Our target is an HTH marR-type domain-containing protein: MESRDDLLKLENQLCFALVTAARNVVSIYRPVLDPLGLTHPQYLVMLALWEQSPRSLGELADELAMEPATLSPLVKRLEAQGRVSRTRRADDERVLDIALTADGMSLRARALEVPGQIMARVGMDAAQLAALRDGLAPFAGRRPD

We start from this antibody Fv: VH: QVQLQESGPGLVKPSETLSLTCTVSGFNVALYAKHWVRQAPGKGLEWLGVIFSGDIVEYNTPFTSRLTISVDTSKNQFSLKLSSVTAADTAVYYCARSELYAIAHWGQGTLVTVSS VL: EIVLTQSPDFQSVTPKEKVTITCRASQSVNKLLHWYQQKPDQSPKLLIKHATELESGIPSRFSGSGSGTDFTLTINSLEAEDAATYYCQQDKGEIETFGQGTKLEIK

Predicted complex (target, then binder):
Amino acid sequence: MESRDDLLKLENQLCFALVTAARNVVSIYRPVLDPLGLTHPQYLVMLALWEQSPRSLGELADELAMEPATLSPLVKRLEAQGRVSRTRRADDERVLDIALTADGMSLRARALEVPGQIMARVGMDAAQLAALRDGLAPFAGRRPD
Amino acid sequence: QVQLQESGPGLVKPSETLSLTCTVSGFNVALYAKHWVRQAPGKGLEWLGVIFSGDIVEYNTPFTSRLTISVDTSKNQFSLKLSSVTAADTAVYYCARSELYAIAHWGQGTLVTVSS
Amino acid sequence: EIVLTQSPDFQSVTPKEKVTITCRASQSVNKLLHWYQQKPDQSPKLLIKHATELESGIPSRFSGSGSGTDFTLTINSLEAEDAATYYCQQDKGEIETFGQGTKLEIK
């Protein structure tokens, strides 16, 4: 029988669970991403671009739930590494388009190994991860309008 | 400890299908990049293909029409089928697994001879 | 397809010597270049991963260097047990490839 004191224990708080899990997950990715020359935020940028390239900086910021000011340095670093290019759109110079280079596109082949290595490190299979991600839907993704 | 072991017939007739199984232990066969590599007698290593988690495959170009790599998670196995074989397919066949993008674990290899 | 060309194809060597084997890629593979040792009638054995990282359990006399297109495997103070064929391998591309091999024999 649960007591009233259990309602406020830190270990029972979903908010604490989410924050610590997010920090730990990023740490789990580091050894898998380091051989690819990617930080975890850069990996998320690359994932978005492998789905659709080119994308505007604004579109990437919205999809990744990042401030443009946070995203811009990540994209600049990826460009310096030869993974992406930044170009002003010809018919609207206010729009900065981010596109994969040939090197950035070819990196996708190695990134196909990332999910399996993460699953092995956390001890979960694809079905378990999908169920967890679905359970987080109320807290994830774009903000409602 | 990660172990991989090839099994299958050592002799296959021309035009038939070469079929090999890799039985693994020490890891979940649904995970990691899992490879088939072969070595013709006296020759170098030739990469045939890979299967990733989610059953995504990549095959070396000469084999795209003849090669099938698949996983059986219930038996902790992954398999190779190479159709329409000729004498040129005579080789030692290795199954192998990557760790952090390098092929760190290899089976002992099995010789398959294609002969009338 | 990314072609890997090793040099030399064959080398006869004396124990205690320093041995250098090179691998040149037809296009950049960044650091996704690995080295393997294969003794007669044995499976290949990973020596060096990611161009420069020694695999666990491999003697420290082995080292790797390079990035991009030019790579080197070095054996400092060769031992008799190092007689083998050595292969480089890249997995930057979708199609992975091996070099043609370098055979080392003891004089």

The site is helical. It offers a nonpolar patch at V32, P35 and L36, a charged pair in R110 and E113, and a largely nonpolar surface from L112 to A120. Target residues carry no prefix, while H: and L: mark the antibody's heavy and light chains, each numbered sequentially. All structures and binding outcomes here are computed, not measured. Each round is compared with the parent, the best design so far.

Round one combines H:E58D/H:Y101F/L:D91E. H:E58 grazes L112. H:Y101, in CDR-H3, hydrogen-bonds to the V32 backbone and nestles among V32, P35, L36, R110 and E113. L:D91, in CDR-L3, holds R110 through a salt bridge and a backbone hydrogen bond, close to E113. Predicted affinity falls. The variant has no reliable modelled position, and we cannot apportion blame among three conservative substitutions.

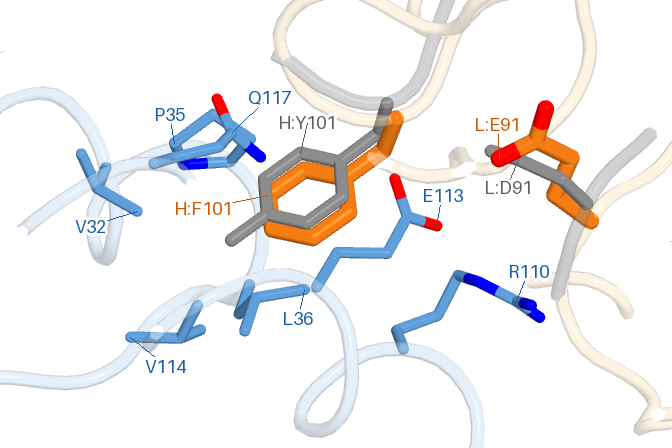
H:Y101F and L:D91E near V32, P35, R110 and E113, with old side chains gray, new ones orange and target residues blue. Only one of the repeated predictions is pictured each time, with dashes for its possible hydrogen bonds; some don't hold up in repeat predictions, and the text doesn't count them.

Next comes L:G93E, at a CDR-L3 glycine whose backbone hydrogen-bonds to R110. The substitution is predicted to stabilize the complex, and this variant becomes the parent. The glutamate keeps that bond and adds no contact, while L:K92 loses a hydrogen bond to S106, so the contacts leave the gain unexplained.

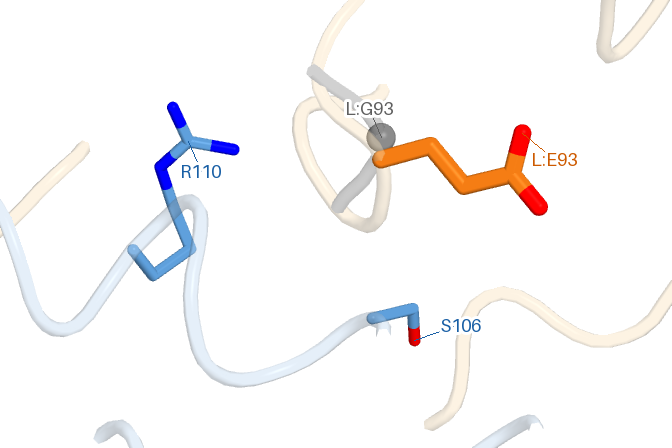
L:G93E with target residues S106 and R110.

In round three we have H:L100G. This CDR-H3 leucine rests against V32, and its backbone hydrogen-bonds to Q117. The predicted effect is strongly negative, with no dependable binding geometry. Glycine probably both removes nonpolar contact and loosens the loop that carries H:Y101.

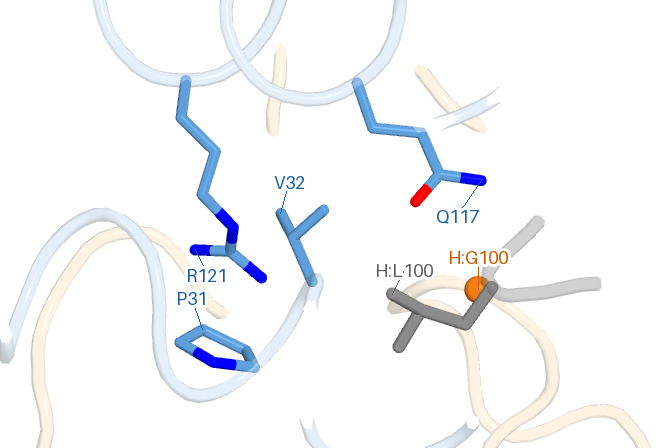
H:L100G among P31, V32, Q117 and R121.

Over in CDR-H2, H:I56W replaces an isoleucine that leans on L112. Predicted affinity falls sharply. We have no trustworthy structure to inspect, but the broad indole ring may simply be too large here.

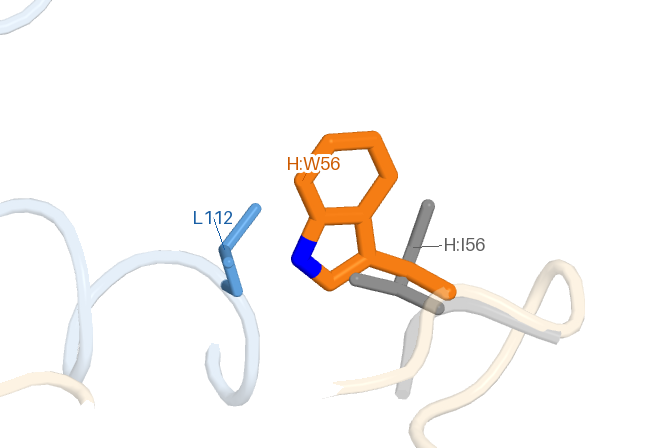
H:I56W beside target residue L112.

Round five brings H:L100F/H:Y101A/L:E94R. Both heavy-chain residues touch V32, with the tyrosine reaching across to R110 and E113, while L:E94 just brushes A109. Together they are predicted to destabilize the complex severely, leaving its arrangement uncertain. Losing the tyrosine ring is a plausible cause, though extra bulk at H:100 or a positive charge near R110 could contribute.

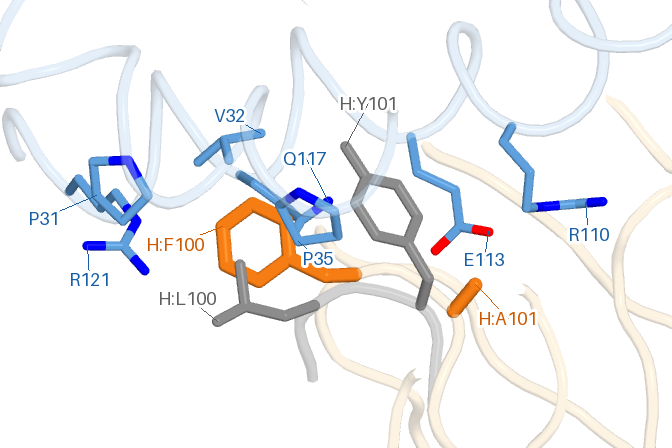
H:L100F and H:Y101A overlaid on the parent's pose, near V32, P35, R110 and Q117.

Now consider H:F52L/H:Y101F/L:N30G. H:F52, in CDR-H2, lies against L112 and E113, H:Y101 bonds to the V32 backbone, and L:N30, in CDR-L1, skims R83 and D103. The predicted effect is about neutral, and the parent stays. H:L52 and H:F101 keep the same neighbors, although the bond to V32 is gone, and L:G30 makes no lasting contact. Preserved packing seems to suffice in this combination.

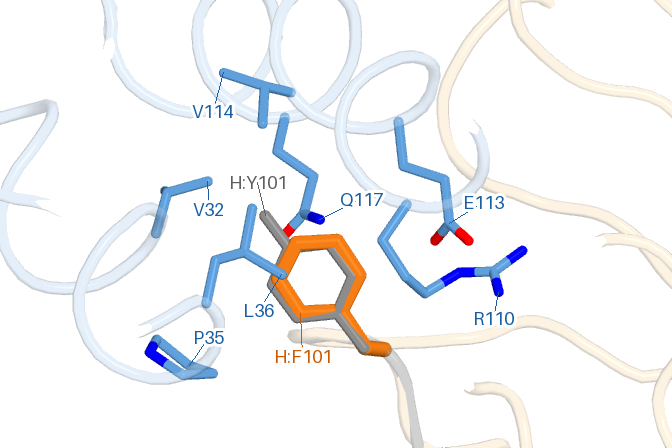
H:Y101F with V32, P35, L36, R110 and E113.

Round seven takes H:Y101F alone, removing only the hydroxyl that bonds to V32. Predicted affinity falls steeply, and no clear binding mode emerges. That suggests the hydroxyl matters in this parent. Yet round six tolerated its loss, so the cost appears to depend on context, in a way the contacts do not explain.

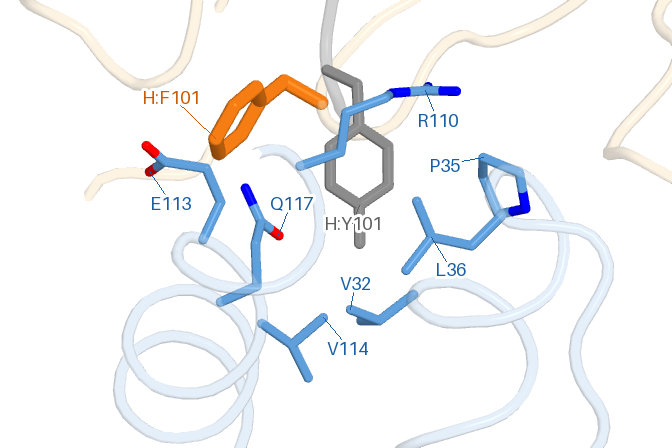
H:Y101F surrounded by V32, P35, L36, R110 and E113.

Next door, H:L100S puts a small polar residue in place of the leucine that touches V32 and bonds to Q117. It is predicted to destabilize the complex greatly, and the antibody cannot be placed with confidence. Since serine fares like glycine, flexibility alone is an unlikely explanation. Leucine's nonpolar bulk probably supports the interface or the loop.

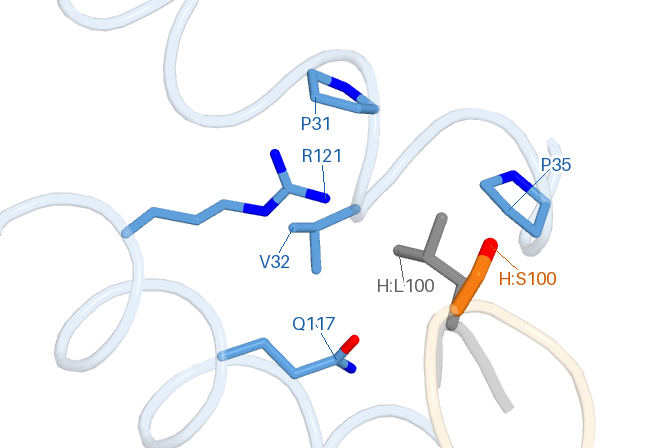
H:L100S overlaid on the parent's pose, near P31, V32, P35 and Q117.

Round nine isolates L:D91E. In this parent, the aspartate lies against R110 and bonds to it through the backbone, with E113 nearby. The predicted effect is negative. Glutamate keeps those contacts and even forms a salt bridge with R110, but it remains close to E113. Perhaps the longer acid suffers more repulsion or crowding than the bridge repays.

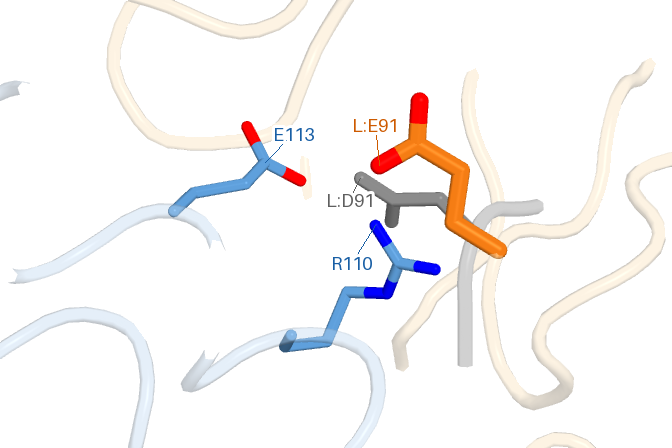
L:D91E with target residues R110 and E113.

With H:F52R, a positive charge replaces the ring resting on L112 and E113. We see a large fall in predicted affinity, and no credible bound arrangement. You might expect arginine to pair with E113, but nonpolar packing seems to matter more, which fits leucine being tolerated in round six.

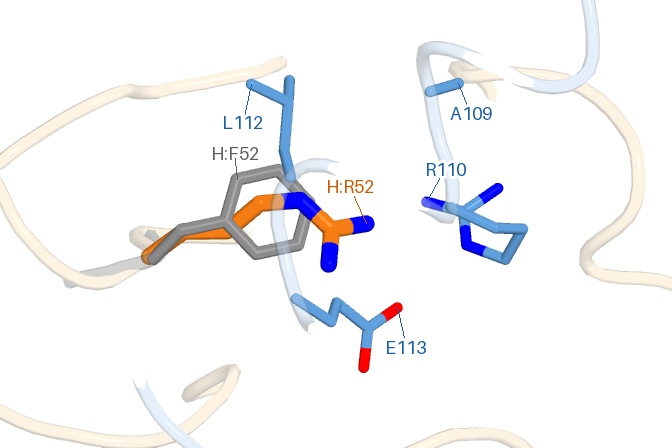
H:F52R overlaid on the parent's pose, near A109, R110, L112 and E113.

Round eleven is L:H50A/L:K92R/L:E94A. L:H50, in CDR-L2, touches P35, L:K92 forms a salt bridge with D103, and L:E94 makes glancing contact with A109. The set is predicted to destabilize the complex heavily, and its geometry is unresolved. Uncovering P35 or disturbing the salt bridge could be responsible, but we cannot separate the three substitutions.

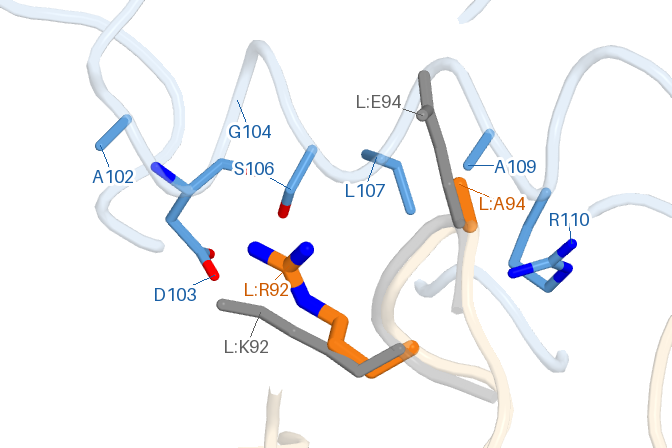
L:K92R and L:E94A overlaid on the parent's pose, near D103, S106, A109 and R110.

Then we have L:D91N, which turns the acid touching R110, near E113, into an amide. Predicted affinity rises sharply, giving us a new parent that also carries L:G93E. Asparagine keeps the packing and the backbone bond to R110, and the like-charge pairing with E113 disappears. Relief of that repulsion is the likely reason, consistent with glutamate, which kept the charge, bringing no gain.

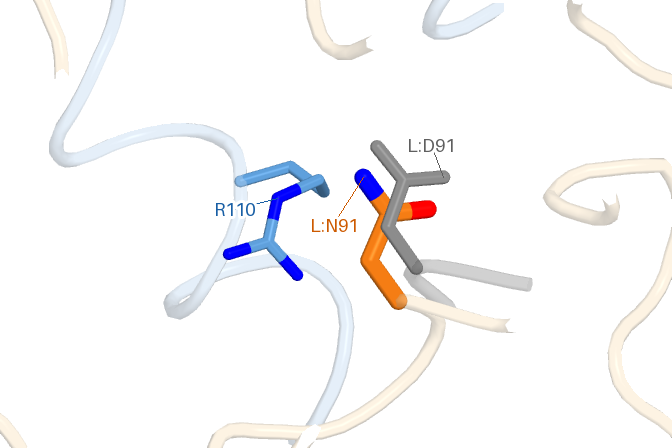
L:D91N beside target residue R110.

Round thirteen combines H:S53L/L:L32W/L:E93G. H:S53, in CDR-H2, only just reaches L112, P115, G116 and M119. L:L32, in CDR-L1, sits against R110, and L:E93 bonds to R110 through its backbone. The predicted effect is positive, and all three pass into the parent. H:L53 now settles onto P115, G116 and M119, L:W32 spans L36 and R110, and the restored glycine keeps the backbone bond. Meanwhile H:L100 loses its contact with V32, and L:E94 its contact with A109. Wider nonpolar coverage plausibly outweighs these losses, though no single substitution can take the credit.

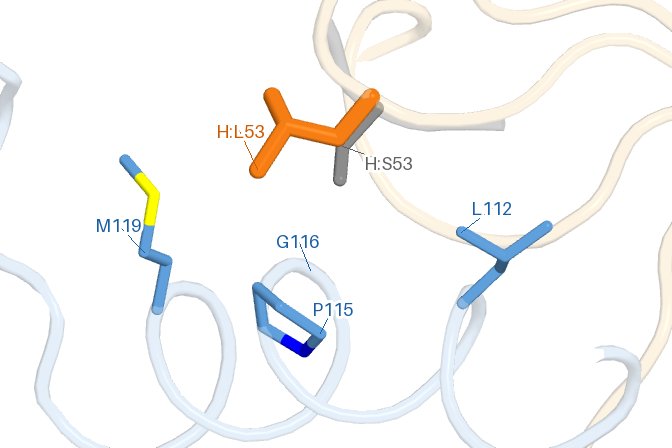
H:S53L with L112, P115, G116 and M119.

In CDR-H1, H:Y32L replaces a tyrosine lying across Q117 and A120. Predicted affinity is essentially unchanged, and we keep the parent. Leucine touches only Q117, while H:Y101 gains packing and a hydrogen bond with that same glutamine, which may offset the lost A120 contact.

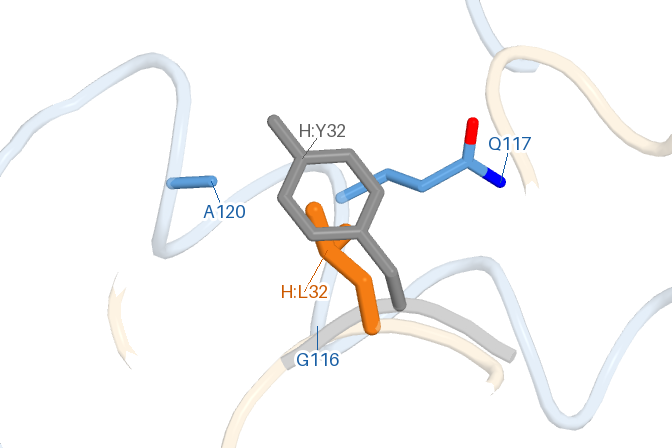
H:Y32L near G116, Q117 and A120.

The best design overall is that of round thirteen, which differs from the start by H:S53L/L:L32W/L:D91N and has much higher predicted affinity: VH: QVQLQESGPGLVKPSETLSLTCTVSGFNVALYAKHWVRQAPGKGLEWLGVIFLGDIVEYNTPFTSRLTISVDTSKNQFSLKLSSVTAADTAVYYCARSELYAIAHWGQGTLVTVSS VL: EIVLTQSPDFQSVTPKEKVTITCRASQSVNKWLHWYQQKPDQSPKLLIKHATELESGIPSRFSGSGSGTDFTLTINSLEAEDAATYYCQQNKGEIETFGQGTKLEIK

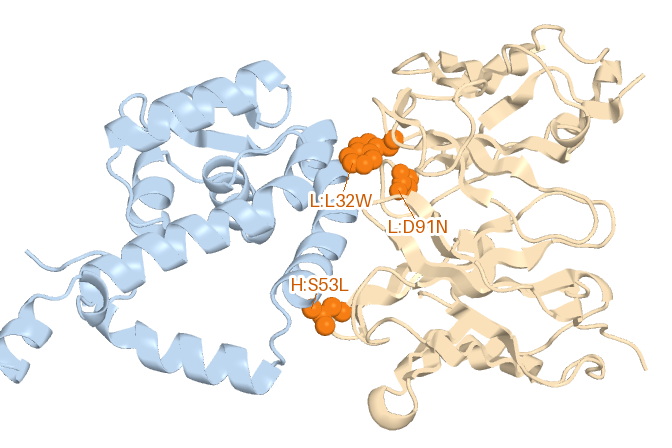
The whole final complex, with the target pale blue, the binder pale orange and side chains that differ from the start as orange spheres.

So what does this target want? At the center, the predictions favor tyrosine at H:101, reaching from V32 to E113, with leucine beside it at H:100. Around R110 they favor a neutral amide at L:91, in a design that retains backbone bonds from L:91 and L:93 and salt bridges from L:E96 to R110 and L:K92 to D103. They favor nonpolar side chains at H:52 and H:53 and tryptophan at L:32, although the last two are supported only as part of a combination. H:32 accepts either tyrosine or leucine.

The predictions argue against a small residue at H:100, arginine at H:52, tryptophan at H:56 and an acid at L:91, and they make removing the H:Y101 hydroxyl a risk.